# Designing a nanobody against an ATP synthase subunit

A β-strand surface poses a mixed chemical problem: its backbone needs hydrogen-bond partners, while its greasy and charged side chains prefer different neighbours. This site, largely strands with some bordering loop, belongs to a Bacteroidota protein containing the N-terminal domain of the ATP synthase F1 delta/epsilon subunit. Every structure and outcome here is computed, and none comes from an experiment.

Target sequence: MTVEIVTPEATLLSGEASQVLVPGSKSPFAMRENHQAIVSSLTPGVVKITRPNGEEVRVRISGNSVVEQHANRVVIVAQEAEMAE

Starting nanobody: QVQLQESGGGLVQTGGSLRLSCKASGRTSDILLMAWSRQAPGKQREFVASILWNGSRTYYSGSVKGRFTVSRDNAKETVYLQMNDLKPEDSAVYYCAAGLKGRIINLGGDYDYWGRGTQVTVSS

Residues are numbered sequentially along each chain, without an antibody numbering scheme. All changes are in the binder, and each step modifies the parent sequence, meaning the best design so far.

## Step 1

Q: What does Gly102Arg/Leu107Gln do in CDR3?

A: The variant ranks far lower, and the parent sequence stays. In the parent, Gly102 hydrogen-bonds through its backbone to target Ser41, while Leu107 pairs backbones with target Ala37 and leans on Ala37 and Val39. The variant cannot be placed reliably. Crowding at 102 or polarity at 107 could be responsible.

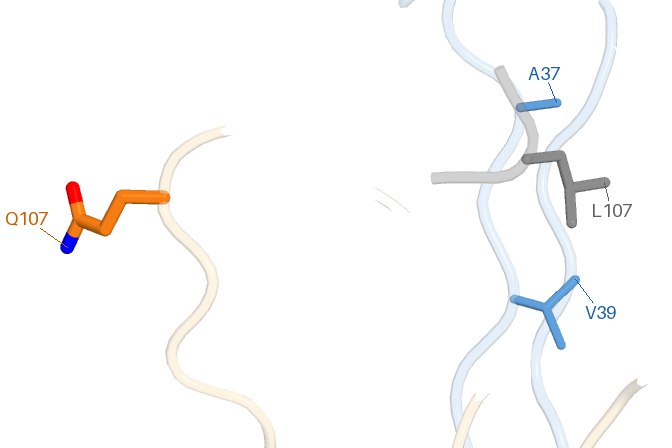
Leu107Gln is laid onto the earlier pose near target Ala37 and Val39, with the old side chain gray, the new one orange and target residues blue. Dashes in these pictures mark polar contacts in a single prediction; only those that persist from model to model count as bonds in the text.

## Step 2

Q: How does Asn106Leu fare in CDR3?

A: It is predicted to weaken binding greatly and is dropped. Asn106 touches and hydrogen-bonds to target Gln36. Leucine is similar in size but has no amide, which may explain why the binder's position becomes uncertain.

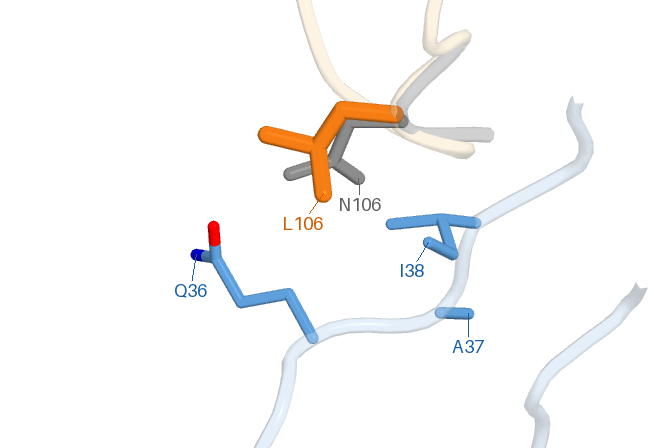
Asn106Leu is shown with target Gln36, Ala37 and Ile38.

## Step 3

Q: What follows from Arg57Trp in CDR2?

A: The modelled interface deteriorates sharply, so arginine stays. Arg57 forms a salt bridge with target Glu68 and rests against Val77. Tryptophan is bulky and uncharged, probably a poor partner for that carboxylate, and no dependable pose emerges.

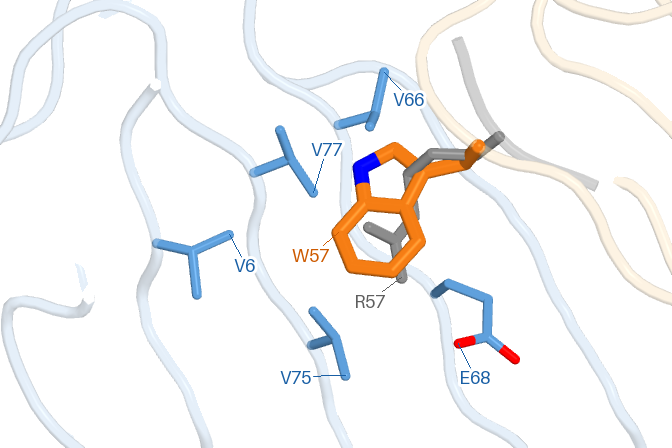
Arg57Trp appears near target Val66, Glu68, Val75 and Val77.

## Step 4

Q: What is the effect of Ile105Tyr/Asp112Ile in CDR3?

A: The pair is far inferior by the score and is discarded, its pose unresolved. Ile105 pairs backbones with target Val39, whereas Asp112 has no consistent target contact. Either change might alter the loop shape that presents this backbone.

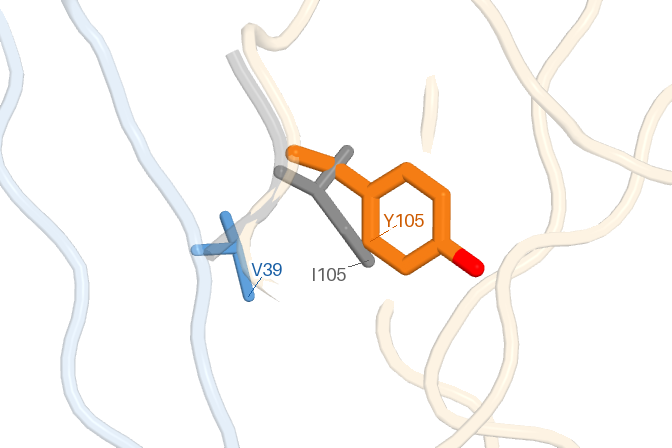
Ile105Tyr is drawn beside target Val39.

## Step 5

Q: How does Leu52Tyr/Arg57Val in CDR2 compare?

A: It is predicted to destabilize the complex severely and is not kept. Leu52 only grazes target Val39 and Val66, while Arg57 supplies the bridge to Glu68. As in step 3, removing arginine accompanies an uncertain pose, though tyrosine may contribute.

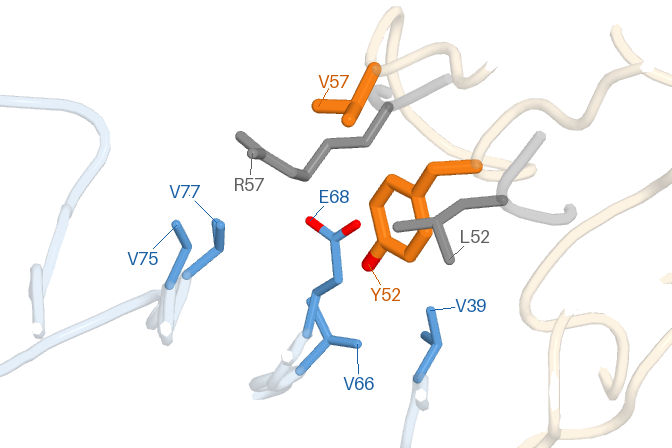
Arg57Val and Leu52Tyr are shown with target Val39, Val66, Glu68 and Val77.

## Step 6

Q: What happens with Asn106Pro?

A: The design falls far down the ranking and is set aside. Proline removes the amide that bonds to target Gln36 and also constrains the backbone. Either effect could explain the lack of a convincing pose.

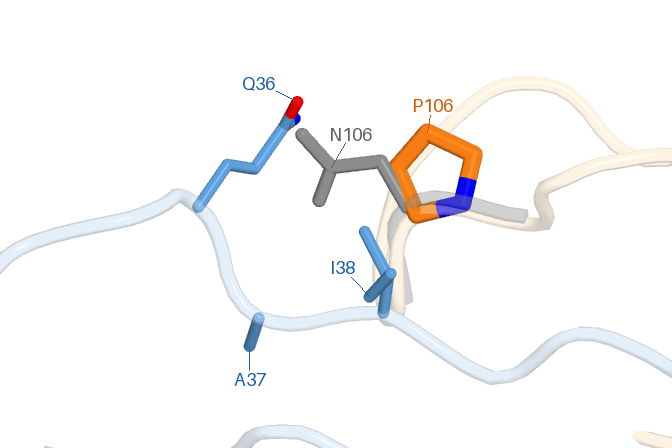
Asn106Pro appears with target Gln36, Ala37 and Ile38.

## Step 7

Q: Where does Ile104Pro/Asn106Gly leave the design?

A: It ranks much lower, and the parent sequence stands. Pro104 retains isoleucine's contacts with target Phe29 and Ser40 but loses Ile38. Gly106 gives up target Gln36 and merely brushes Ala37 and Ile38. Binder Leu32 takes over from Leu33 against target Val39, and binder Arg103 loses its backbone bond to Ser40. The smaller side chains probably fill the surface less well.

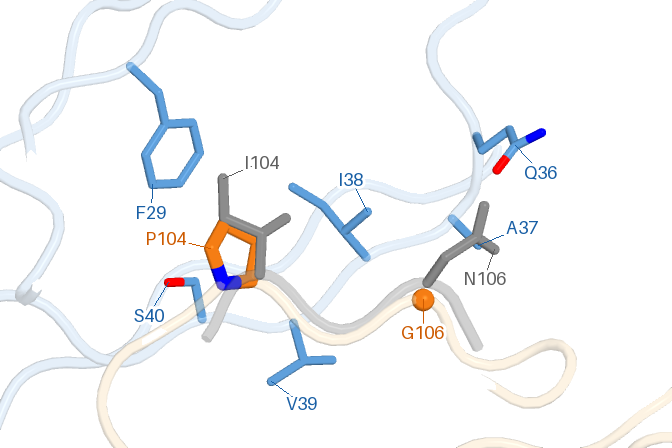
Ile104Pro and Asn106Gly are drawn with target Phe29, Gln36, Ile38 and Ser40.

## Step 8

Q: What does Asn54Ser/Arg103Asn do across CDR2 and CDR3?

A: The modelled interface improves, and this becomes the parent sequence. Asn103 keeps the backbone bond to target Ser40 and adds a hydrogen bond to Lys26. A neutral amide plausibly suits that lysine better than another positive charge. Neither residue at 54 makes steady target contact, but the two changes are not tested separately.

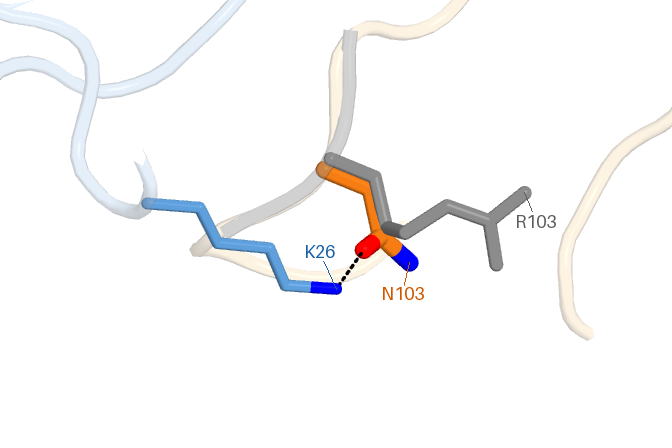
Arg103Asn is shown beside target Lys26.

## Step 9

Q: How does Ile105Thr/Tyr111Asn fare in CDR3?

A: Predicted binding weakens greatly, and both changes are dropped. Ile105 pairs backbones with target Val39, while Tyr111 has no lasting target contact. Threonine could make the same backbone bond, yet the pose is uncertain, so these side chains may support the loop itself.

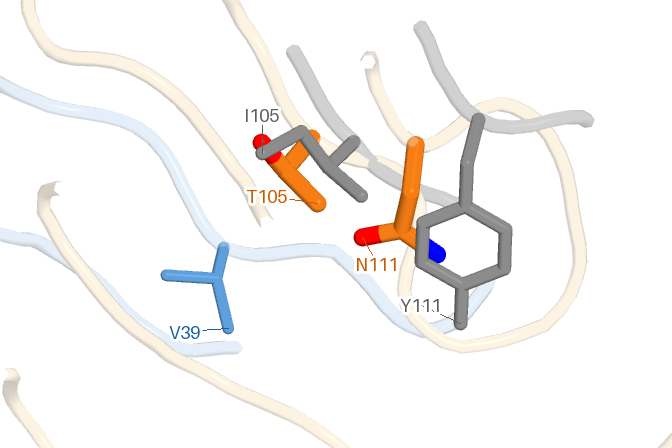
Ile105Thr appears next to target Val39.

## Step 10

Q: What comes of Leu52Phe/Tyr59Lys in CDR2?

A: The variant is inferior by the score and is not retained. Phe52 presses on target Val39 and Val66, which leucine only skims. In this parent, Tyr59 touches target Val39 and hydrogen-bonds to Glu68; Lys59 instead forms a salt bridge with Glu68 and meets His70. Binder Ile104 gains contact with target Ser40, while Asn103 loses its backbone bond there. These mixed exchanges do not clearly explain the decline.

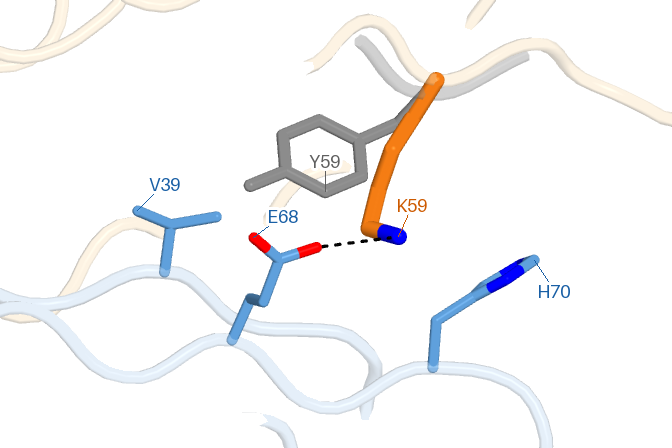
Tyr59Lys is drawn with target Val39, Glu68 and His70.

## Step 11

Q: What is the result of Lys101Asn/Arg103Pro in the original numbering, which on this parent means Lys101Asn/Asn103Pro?

A: The pair is predicted to stabilize the complex and becomes the parent sequence. Asn101 settles against target Ser41, which lysine hardly reaches. Pro103 rests on target Lys26, giving up the hydrogen bonds to Lys26 and Ser40. Closer fit or a stiffer loop may compensate, but neither change can be credited alone.

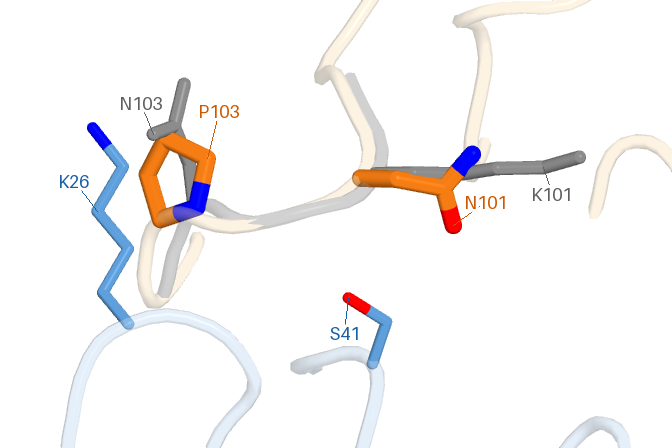
Asn103Pro and Lys101Asn are shown with target Lys26 and Ser41.

## Step 12

Q: How does Asn101Lys/Asn106Pro compare?

A: It ranks lower, leaving the parent sequence in place. The restored Lys101 scarcely reaches target Ser41, and binder Pro103 loses contact with Lys26. Unlike in step 6, Pro106 has a defined position, against target Gln36, but lacks asparagine's hydrogen bond. Any of these losses could matter.

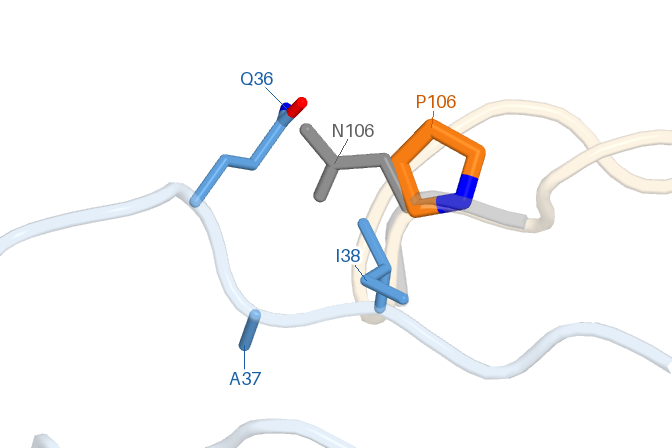
Asn106Pro is drawn near target Gln36, Ala37 and Ile38.

## Step 13

Q: What does Tyr59Ile do in CDR2?

A: This single change is predicted to strengthen binding, giving a new parent sequence. Tyr59 by now rests only on target His70, whereas isoleucine contacts both Glu68 and His70. A compact, branched side chain seems to fit here, and the gain comes even though binder Asn106 loses its close contact with target Gln36.

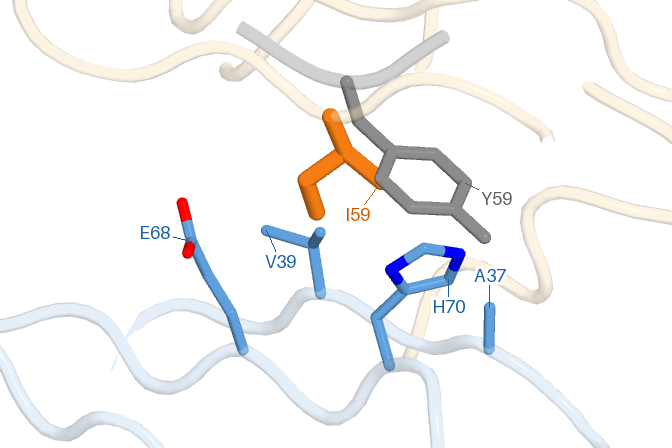
Tyr59Ile appears with target Ala37, Val39, Glu68 and His70.

## Step 14

Q: What follows from Gly108Phe in CDR3?

A: The modelled interface deteriorates severely, and glycine stays. Gly108 makes no regular target contact, so lost contacts at this position cannot explain why the pose becomes uncertain. The ring may crowd its neighbours, or the loop may need glycine's backbone freedom.

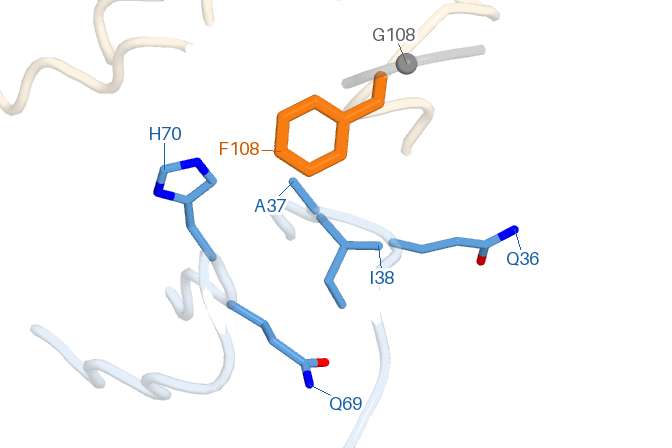
Gly108Phe is laid onto the earlier pose near target Gln36, Ala37, Gln69 and His70.

## Step 15

Q: How does Ile59Arg/Leu107Phe fare?

A: The pair is far inferior by the score and is discarded. Ile59 lies against target Glu68 and His70, and Leu107 against Ala37 and Val39. Both replacements are larger and may overfill this region, although the variant gives no reliable pose to inspect.

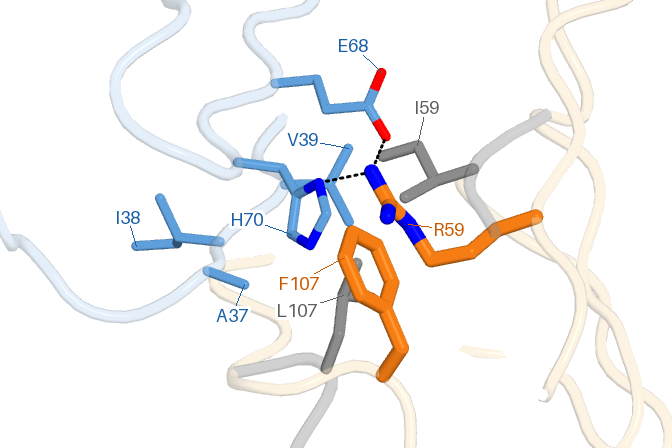
Leu107Phe and Ile59Arg are shown with target Ala37, Val39, Glu68 and His70.

## Step 16

Q: What is the effect of Leu52Lys/Ile104Met?

A: It ranks far lower and is not carried forward. In the parent, Leu52 touches target Val66, and Ile104 touches Phe29 and Ile38. The variant docks differently: Lys52 grazes target Glu9 and Ala10, while Met104 contacts Ala10 and pairs backbones with Thr11 and Leu12. A charge facing the greasy site, or the loss of isoleucine's shape, may disfavor the original pose.

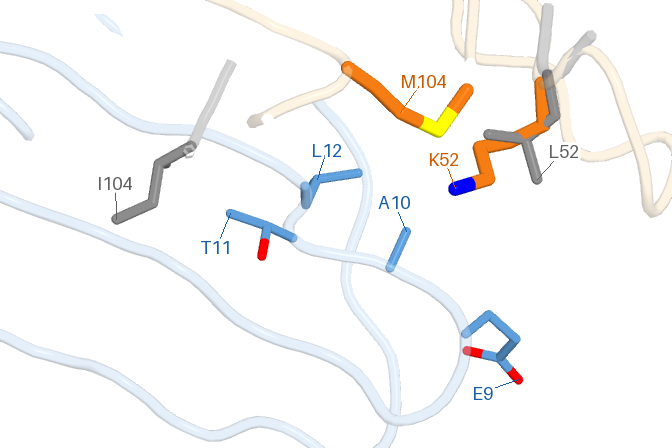
Ile104Met and Leu52Lys are shown near target Glu9, Ala10, Thr11 and Leu12, with the old binder laid onto the new pose.

## The resulting design

The best design comes from step 13 and carries Asn54Ser/Tyr59Ile/Lys101Asn/Arg103Pro relative to the start. It ranks far higher than the starting nanobody, and its interface is predicted with confidence.

Final sequence: QVQLQESGGGLVQTGGSLRLSCKASGRTSDILLMAWSRQAPGKQREFVASILWSGSRTIYSGSVKGRFTVSRDNAKETVYLQMNDLKPEDSAVYYCAAGLNGPIINLGGDYDYWGRGTQVTVSS

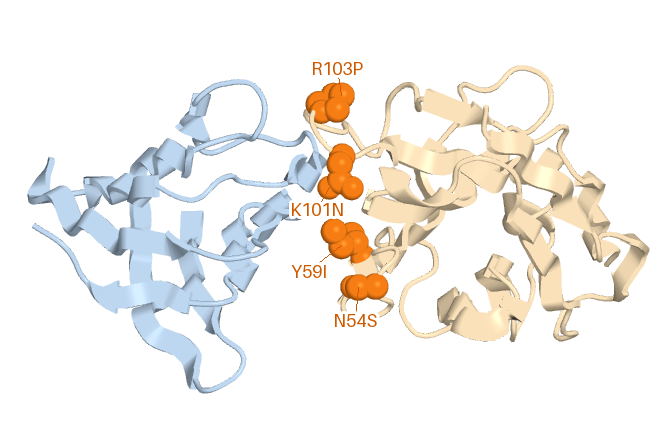
The final complex shows the target in pale blue, the binder in pale orange and side chains that differ from the start as orange spheres.

## What this target wants

The predictions favor a CDR3 that runs along the target strand, with backbone bonds from binder Gly102, Ile105 and Leu107 to target Ser41, Val39 and Ala37, respectively. Aliphatic side chains cover the surface around it: binder Ile104 on target Phe29 and Ile38, Leu107 on Ala37 and Val39, Leu33 on Val39, Leu32 on Ser40 and Ser41, and Leu52 on Val66.

In CDR2, they favor arginine at 57 for the salt bridge to target Glu68, and compact isoleucine at 59 against Glu68 and His70. Framework Tyr60 adds a backbone bond to target His70. Neutral residues at binder 101 and 103 fare well, though only tested in pairs, and their contacts are not firm features of the final interface. The same lack of firm contact applies to Asn106, yet every variant replacing it ranks lower.

The modelled results argue against removing Arg57 or adding bulk at Gly108. With less certainty, because the changes come in pairs, they also discourage positive charge at 59 and replacing Leu52, Gly102, Ile104, Ile105 or Leu107.